# Nanobody designs against a bacterial ribonuclease P protein

Target, bacterial ribonuclease P protein component: MFPKKYRLTKKEDFDRIYKNSYTYNLNYFRISILKNNLDKNRFCVVVSKKVSPLATDRNRIKRRLRYALFSNQAIFPTNIDLLIMVTNRNILNTKSADLQAEFLFLSKKLKNRS

Starting nanobody, numbered sequentially along the chain: QVQLVESGGGLVQPGGSLRLSCAASRSISSDDIVGWYRQAPGKERESVASHDDDGSTYYADSVKGRFTISRDNAKNTVYLQMNSLKPEDTAVYYCTTLDGFTNLVSWGQGTQVTVSS

Predicted complex (target, then binder):
Amino acid sequence: MFPKKYRLTKKEDFDRIYKNSYTYNLNYFRISILKNNLDKNRFCVVVSKKVSPLATDRNRIKRRLRYALFSNQAIFPTNIDLLIMVTNRNILNTKSADLQAEFLFLSKKLKNRS
Amino acid sequence: QVQLVESGGGLVQPGGSLRLSCAASRSISSDDIVGWYRQAPGKERESVASHDDDGSTYYADSVKGRFTISRDNAKNTVYLQMNSLKPEDTAVYYCTTLDGFTNLVSWGQGTQVTVSS
């Protein structure tokens, strides 16, 4: 059973993040970060239908990015909601190394902002 | 909320083996990503191994061939089998999960592994 307060899938949560977050535009996707009132982070990935009409493509991209977030957990602050929004079709042609390079770049931006 | 509790750490001689366990307070589903991180004194926390939601496993180069991650979803438990241990494997080992439904990230409190020279 999942408490509703931990679910980052409600429209209200997306609207809150969209209006109030710090946004980083990367080569293949956009990351929005906002503090939450939880004791844990939440990572969500959304892939636009503009990237591909095929759900299998979108689910594959979502899985690849969820892993990239998981493997780079240490670069993020605590107590945040993080949303990846993918609208750029060029992500379909990327390899895992390309995504890892994006998170290396992001880590430098996160350190400079503090 | 999900709680993760690691066990199985301890003191071991170089070349030895340990098996770490991570008990989750809730069901671990096949849609979850599970993994192990470690932090050695004076170093940043680093990913060691993960078990992806499609069944793929990943390992840091420094442990590849020596460590094996597995999970038993029926027991809500994640394992890390560590063989051929070296002094540089000395660290606090953390279990971590990314919930496939809630997107919630969870960390355990850690278990100490010490490999004496």
């Amino acid at each position: 059973m999942f408490p509703k307060k931990y679910r980052l899938t409600k429209k209200e949560d997306f609207d809150r993040i969209y209006k109030n977050s710090y946004t980083y535009n990367l080569n293949y996707f956009r990351i929005s970060i906002l503090k939450n009132n939880l004791d844990k982070n939440r990572f969500c990935v959304v892939v636009s239908k503009k990237v591909s009409p095929l759900a299998t493509d979108r689910n594959r991209i979502k899985r690849r990015l969820r892993y990239a977030l998981f493997s780079n957990q240490a670069i993020f602050p605590t107590n945040i909601d993080l949303l990846i929004m993918v609208t750029n079709r060029n992500i379909l042609n990327t390899k895992s190394a390309d995504l890892q390079a994006e998170f290396l770049f992001l880590s430098k931006k996160l350190k400079n902002r503090s | 909320q999900v709680q993760l509790v690691e066990s199985g750490g301890g003191l071991v001689q170089p070349g030895g083996s340990l098996r770490l366990s991570c008990a989750a307070s809730r069901s671990i589903s096949s849609d979850d990503i599970v993994g192990w991180y470690r932090q050695a004194p004076g170093k940043e926390r680093e990913s060691v191994a993960s078990h992806d939601d499609d069944g793929s496993t990943y390992y840091a180069d420094s442990v590849k061939g020596r460590f094996t991650i597995s999970r038993d979803n029926a027991k809500n438990t994640v394992y890390l089998q560590m063989n051929s241990l070296k002094p540089e494997d000395t660290a606090v080992y953390y279990c971590t999960t990314l919930d496939g439904f809630t997107n919630l990230v969870s960390w355990g409190q850690g278990t100490q592994v010490t490999v004496s020279s």

All structures and binding outcomes here are computed predictions, and none was tested by experiment.

## Trial 1

With Y58F + G100H + S106Y, the nanobody was predicted to bind far more weakly than the starting design. Tyr58 in CDR2 had rested against target Tyr67, while Gly100 and Ser106 in CDR3 only grazed target Arg66 and Lys40. Rings may have crowded those two small positions, but the variant had no reliable placement from which to judge.

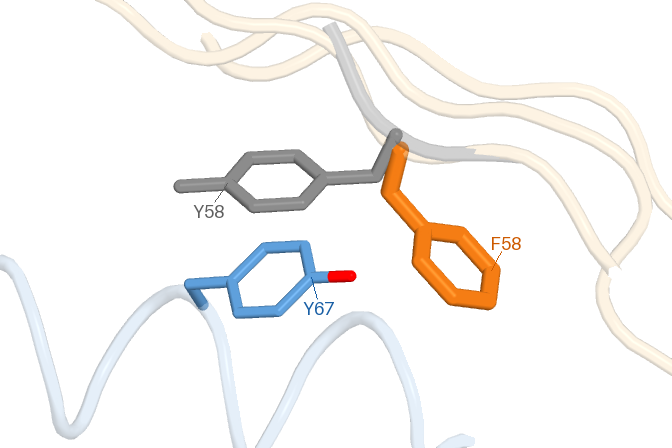
Y58F overlaid on the earlier design's pose near target Tyr67, with the old side chain gray, the new one orange and target residues blue. Each close-up shows one of several predicted models, with close polar atoms joined by dashes; a bond that most other predictions lack is treated as absent in the text.

## Trial 2

Predicted affinity increased with R26Y + I33L + L104V, and all three edits were carried forward. In CDR1, Arg26 had hydrogen-bonded to the backbone of target Met1, whereas Tyr26 lay against target Phe2. Leu33 kept isoleucine's contacts with target Arg66 and Phe70. In CDR3, Leu104 had touched target Tyr6 and Lys40, and the shorter Val104 added Phe2 and Arg42.

Binder Val2 also reached target Phe2, although binder Asp52 left target Tyr67. Gathering nonpolar side chains around the Phe2 ring plausibly helped, but no single edit could be credited.

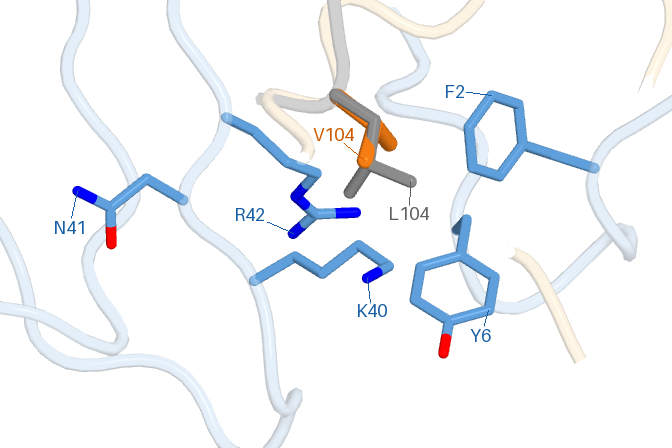
L104V among target Phe2, Tyr6, Lys40, Asn41 and Arg42.

## Trial 3

L98Y had a positive predicted effect and joined the best design so far. Leu98 in CDR3 had leaned on target Arg66 and Phe70. Tyrosine kept both, added packing against target Phe43, and hydrogen-bonded to Arg66 and the Phe43 backbone. Binder Val2 also gained a backbone hydrogen bond with target Lys40. Tyrosine probably suited this site because its ring could meet two phenylalanines while its hydroxyl found polar partners.

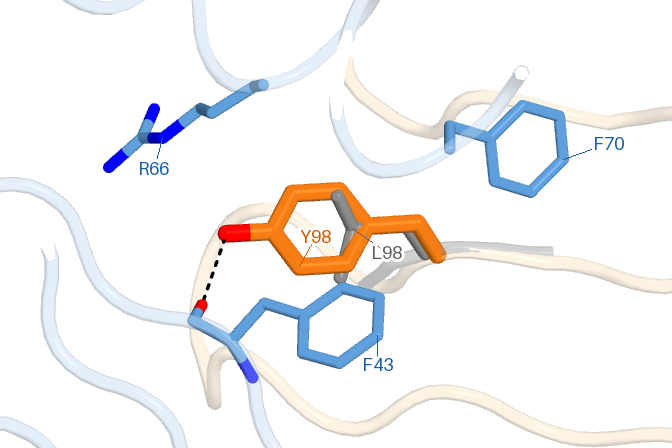
L98Y beside target Phe43, Arg66 and Phe70.

## Trial 4

F101Y + N103E sharply decreased predicted affinity, and the pair was discarded. In CDR3, Phe101 had lain against target Arg7. Asn103 had touched target Phe43 and Cys44, paired backbones with Phe43 and hydrogen-bonded to the Leu8 backbone. Glutamate is longer, charged and lacks a side-chain hydrogen-bond donor, so it may have fitted this niche poorly. No dependable complex emerged to separate the two edits.

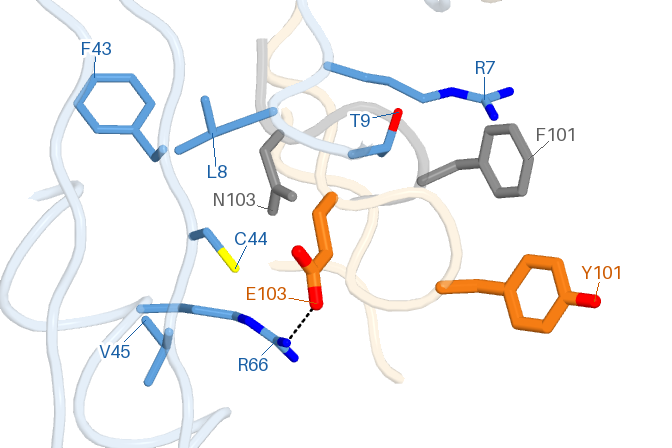
N103E and F101Y with target Arg7, Leu8, Phe43 and Cys44.

## Trial 5

The T97I + Y98R + N103Y variant was predicted to bind much more weakly than the best design so far. Thr97 had only brushed target Phe70, but the other edits replaced two well-connected CDR3 residues, both hydrogen-bonded to target Phe43. Arg98 would bring positive charge beside target Arg66, and Tyr103 would need more room than asparagine. Either could explain why no convincing pose was found.

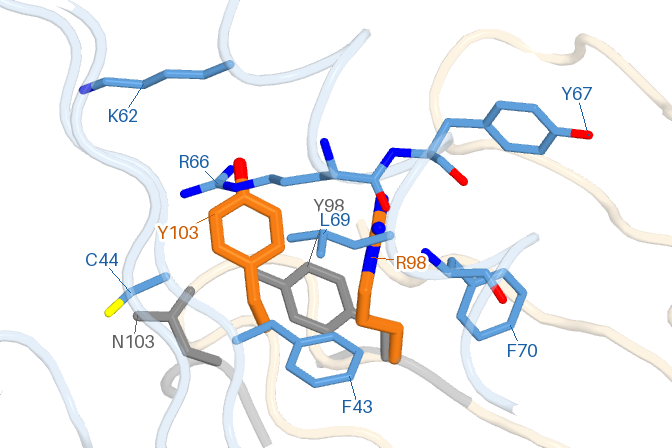
N103Y and Y98R overlaid on the earlier pose near target Phe43, Cys44, Arg66 and Phe70.

## Trial 6

For S27G + G35Q + D53N, the predicted effect was strongly negative. Ser27 and Gly35 in CDR1 and Asp53 in CDR2 had made only glancing contact with target Met1, Phe70 and Arg63, respectively. Those contacts did not explain why the variant's placement became uncertain. Glutamine may have lacked room near Phe70, or neutralizing Asp53 may have weakened attraction to Arg63.

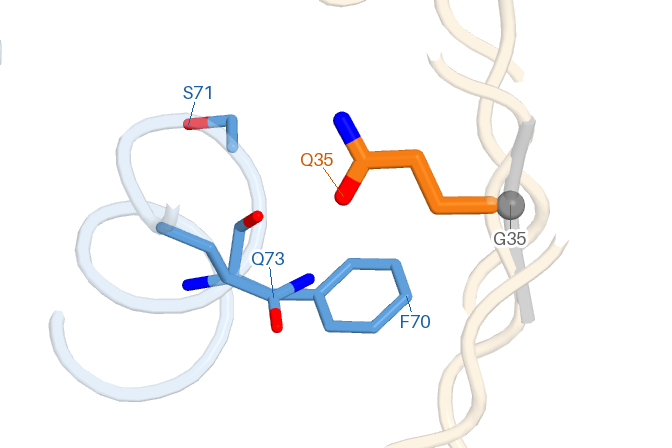
G35Q overlaid on the earlier pose near target Phe70, Ser71 and Gln73.

## Trial 7

Predicted affinity decreased steeply with V34I + Y98R, which gave no trustworthy pose. Val34 in CDR1 had scarcely met target Phe70, whereas Tyr98 had engaged target Phe43, Arg66 and Phe70. This second loss involving Arg98 suggested that a cation was a poor substitute for the ring beside Arg66, although the edit was never tested alone.

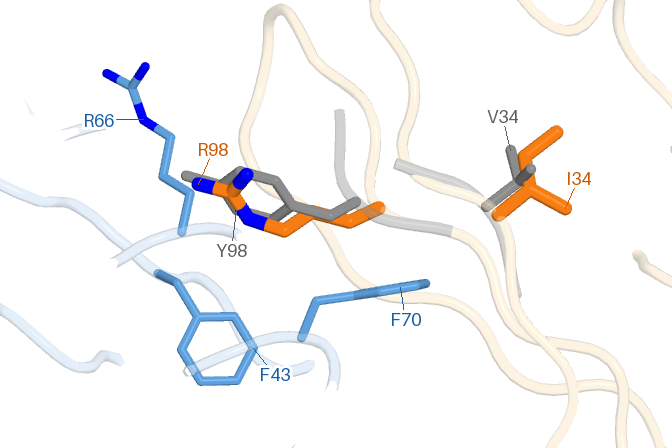
Y98R and V34I with target Phe43, Arg66 and Phe70.

## Trial 8

T96F + D99M left the nanobody predicted to bind far more weakly. In CDR3, Thr96 had touched target Phe70 and hydrogen-bonded to target Gln73, while Asp99 lay against target Phe2. Phenylalanine would remove the threonine hydroxyl and add considerable bulk. That was a plausible cause, but without a well-defined complex the role of Met99 stayed unknown.

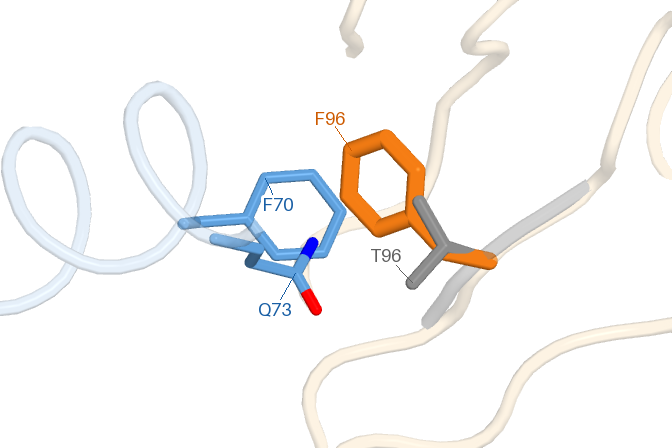
T96F overlaid on the earlier pose beside target Phe70 and Gln73.

## Trial 9

The predicted effect of S27D + D99E + V104W was large and negative. Ser27 had been marginal to target Met1, and Asp99 had contacted target Phe2. Val104 had nestled among target Phe2, Tyr6, Lys40 and Arg42, a space that tryptophan may have overfilled. The variant could not be placed reliably, so this remained an inference.

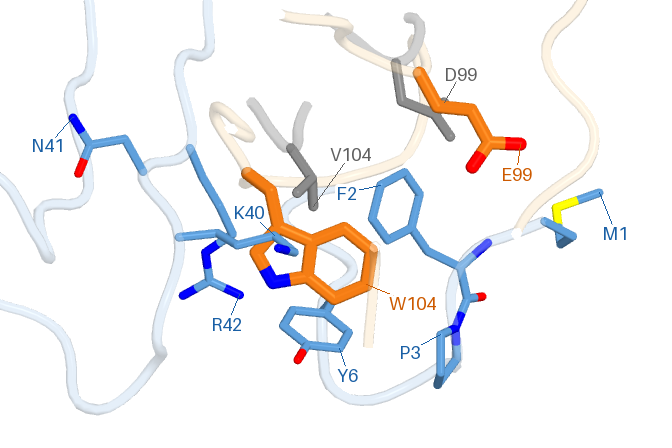
V104W and D99E overlaid on the earlier pose near target Phe2, Tyr6, Lys40 and Arg42.

## Trial 10

With D54E + F101R, the nanobody was predicted to bind more tightly, and this became the best design so far. Asp54 in CDR2 had hardly reached target Arg63. Glutamate, one carbon longer, lay against it and formed a salt bridge. Arg101 gave up phenylalanine's contact with target Arg7 and only skimmed target Met1 and Thr9, while binder Thr102 left target Phe2. The new charge pair was the likelier source of the gain.

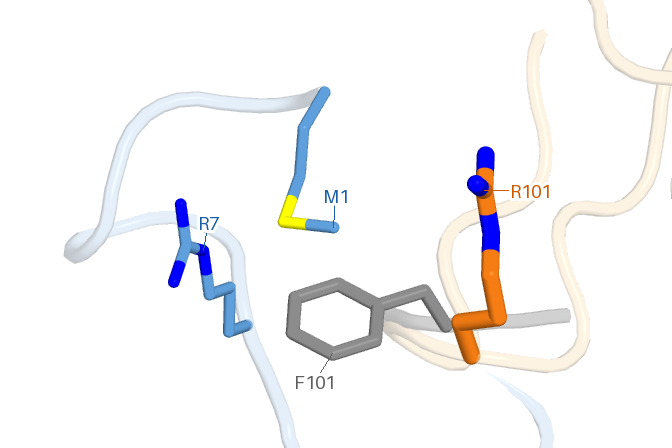
F101R near target Met1 and Arg7.

## Trial 11

Y26I + V104T greatly decreased predicted affinity. Ile26 lost tyrosine's contact with target Phe2 and found no lasting replacement. Thr104, similar to valine in shape but polar, retained only target Lys40, losing Phe2, Tyr6 and Arg42. Binder Val2 also let go of target Pro3 and Lys40. New contacts from binder Asp52 and Tyr58 to target Tyr67 apparently could not offset the loosened cluster around Phe2.

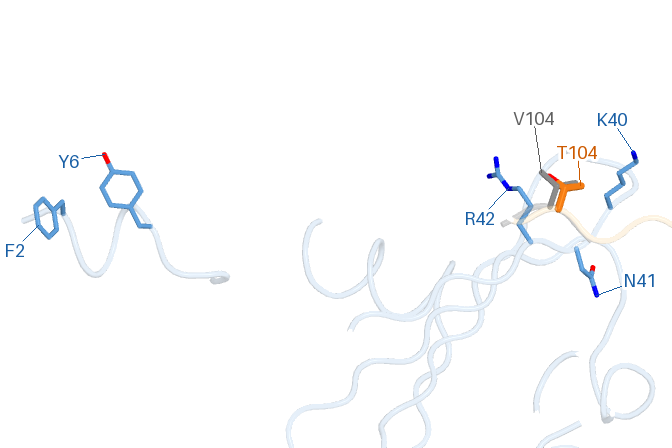
V104T among target Phe2, Tyr6, Lys40 and Arg42.

## Trial 12

Restoring two original leucines through Y98L + V104L had a negative predicted effect. Leu98 still met target Arg66 and Phe70 but lost tyrosine's packing and hydrogen bond with target Phe43. Leu104 kept valine's contacts except target Arg42. Elsewhere, binder Thr102 regained target Phe2 and binder Val2 lost target Pro3. The result agreed with the earlier gain from Tyr98, without isolating the value of Val104.

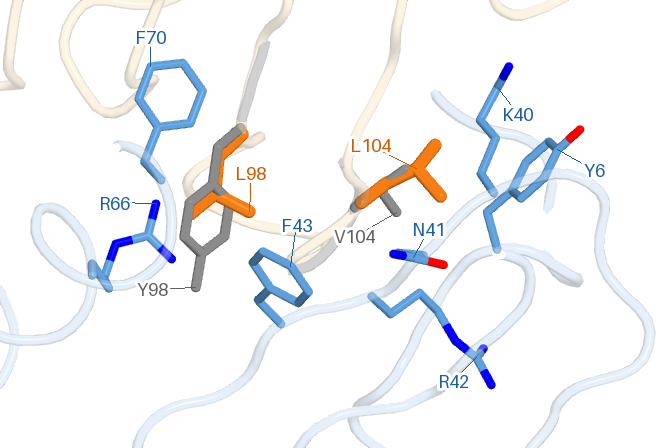
V104L and Y98L with target Tyr6, Lys40, Arg42, Phe43, Arg66 and Phe70.

## Trial 13

The single reversion E54D was predicted to bind far more weakly and had no credible pose. It shortened the side chain that had formed a salt bridge with target Arg63, suggesting that reach mattered as well as charge. Because Arg101 remained, F101R evidently could not deliver the trial 10 gain alone. Asp54 had been tolerated alongside Phe101, so the size of this loss probably depended on that context.

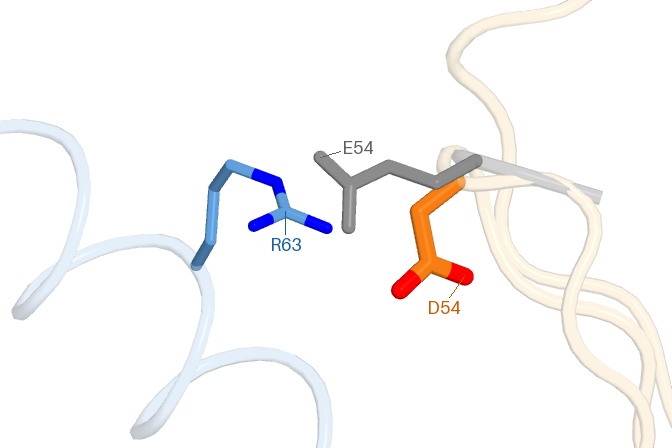
E54D overlaid on the earlier pose beside target Arg63.

## Trial 14

Predicted affinity decreased with Y26L + L33M + S50W. Leu26 still touched target Phe2, and Met33 added target Tyr67 to its Arg66 and Phe70 contacts. In CDR2, Ser50 had touched Phe70 and hydrogen-bonded to Tyr67, whereas Trp50 spread over Tyr67, Phe70 and Ser71 without that bond. Binder Val2 also lost target Pro3. Broader packing may not have repaid these losses, but the cause was unresolved.

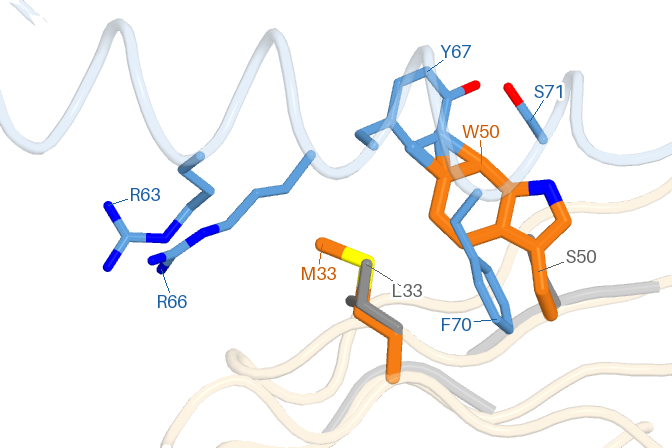
L33M and S50W beside target Arg66, Tyr67, Phe70 and Ser71.

## Trial 15

T97L was predicted to bind more weakly than the best design so far. Like threonine, leucine made only faint contact with target Phe70. Binder Val2 and Ser50 lost packing against target Pro3 and Phe70, respectively, while binder Asp52 and Asn103 gained it against target Tyr67 and Leu8. The effect was probably indirect, perhaps through the shape of the CDR3 base.

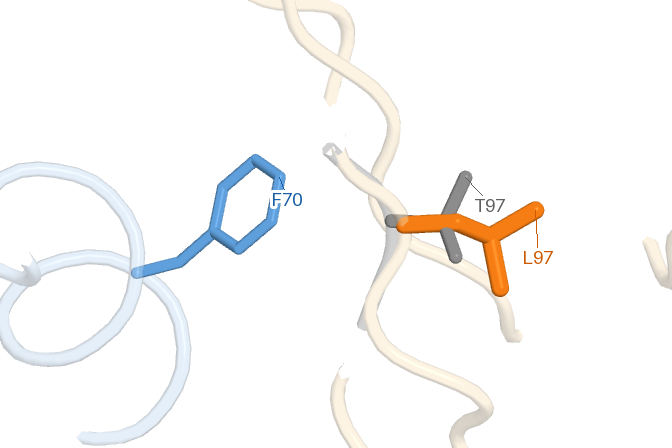
T97L near target Phe70.

## Trial 16

S106K had a strongly negative predicted effect. Ser106 had sat at the fringe of target Phe2 and Lys40. Lysine pressed against Lys40, and binder Val2 lost its hydrogen bond and packing there, along with its contact to target Pro3. A long, positive side chain probably crowded out Val2 while bringing like charges together.

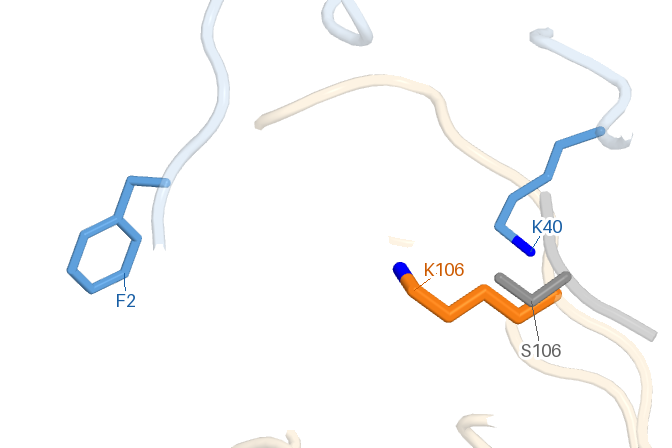
S106K beside target Phe2 and Lys40.

## Trial 17

With D99L + S106G, predicted affinity decreased. Leu99 touched target Phe2 just as aspartate had, so the greasier side chain gained no new partner. Gly106 lost serine's light contacts with target Phe2 and Lys40 and may have made CDR3 more flexible. These small contact changes did not clearly account for the result.

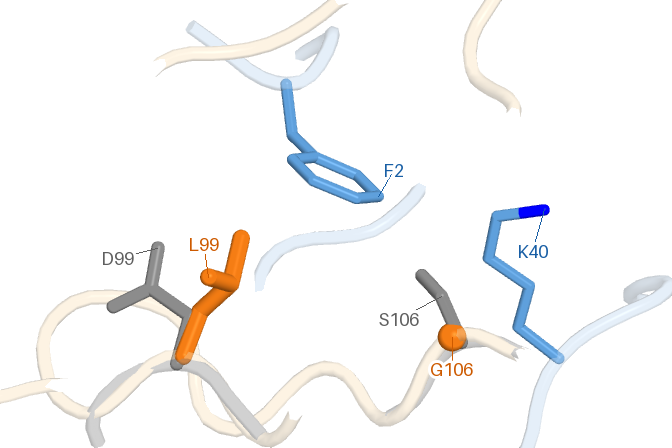
D99L and S106G with target Phe2 and Lys40.

## Trial 18

The double reversion Y26R + E54D was predicted to bind much more weakly, with no reliable placement. It removed both the ring that met target Phe2 and the glutamate that reached target Arg63. Since E54D alone had already produced a large predicted loss, little could be learned about Arg26.

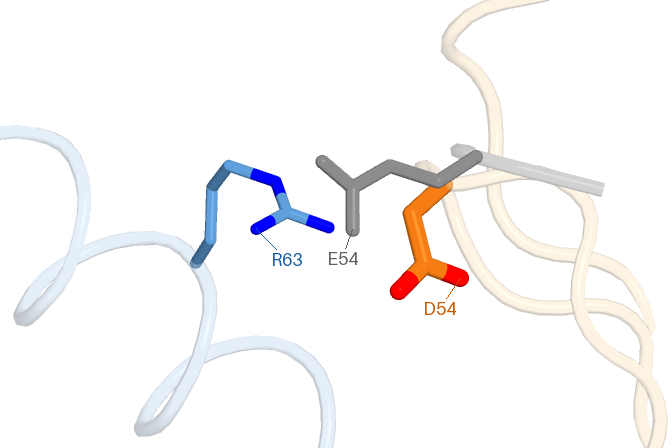
E54D overlaid on the earlier pose near target Arg63.

## Trial 19

For Y26F + D99Y, the predicted effect was negative. Phe26 kept target Phe2 and added target Met1 and Pro3, while Tyr99, like aspartate, touched only Phe2. Binder Thr102 shifted from target Arg7 to Phe2, and binder Asp52 replaced Tyr58 against target Tyr67. Binder Tyr37 lost its hydrogen bond to the target Gln73 backbone. Extra packing at one end may have cost a good fit elsewhere.

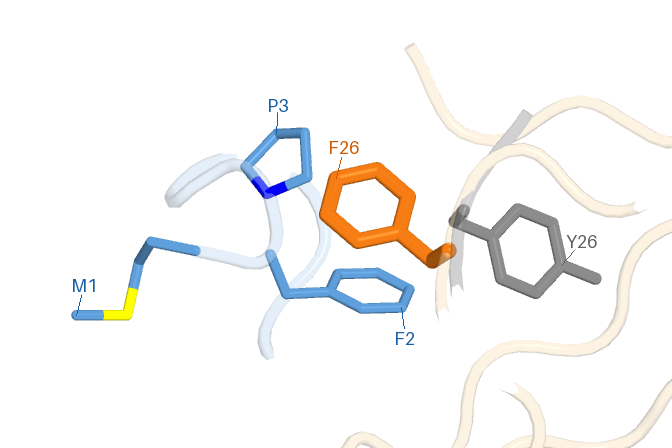
Y26F beside target Met1, Phe2 and Pro3.

## The final design

The best design overall came from trial 10 and carried R26Y + I33L + D54E + L98Y + F101R + L104V. It was predicted to bind far more tightly than the starting nanobody, with a confidently modelled interface.

Final sequence: QVQLVESGGGLVQPGGSLRLSCAASYSISSDDLVGWYRQAPGKERESVASHDDEGSTYYADSVKGRFTISRDNAKNTVYLQMNSLKPEDTAVYYCTTYDGRTNVVSWGQGTQVTVSS

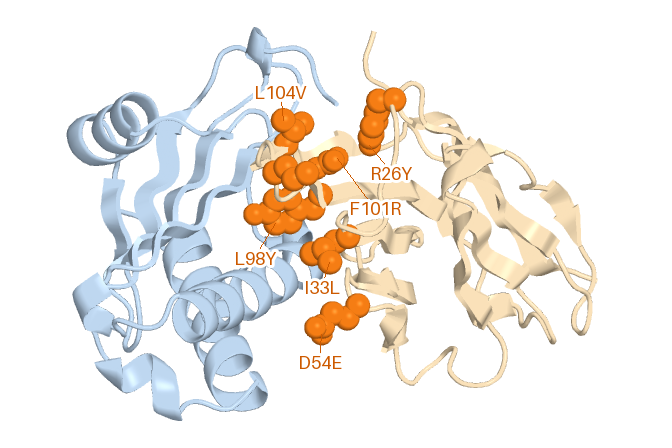
The whole final complex, with the target pale blue, the binder pale orange and side chains that differ from the start shown as orange spheres.

## What this target wants from a binder

Single edits gave the clearest support to two binder positions. The predictions favored tyrosine at 98, where a ring and hydroxyl served target Phe43, Arg66 and Phe70. They also favored glutamate at 54, long enough to pair with target Arg63, at least alongside Arg101.

Around target Phe2 and Lys40, the predictions favored a nonpolar cluster of binder Val2, Tyr26 and compact Val104, with small Ser106 alongside. Binder Asn103 and Val105 paired backbones with target Phe43 and Asn41, and both variants that replaced Asn103 with a larger residue fared badly.

On the target's helical surface, the favored design set Leu33, Ser50 and Thr96 against Phe70, with hydrogen bonds from Ser50 to Tyr67 and from Tyr37, Thr96 and Trp107 to Gln73. Binder Glu44 formed a salt bridge with target Lys111, although that pairing was never varied.

The predictions argued directly against lysine at 106, leucine at 97 and shortening Glu54. With less certainty, because the edits came in groups, they disfavored arginine at 98, threonine or tryptophan at 104, and bulky replacements for Gly35, Ser50, Thr96 and Gly100. Overall, they favored side chains sized to reach a complementary partner without displacing their neighbors.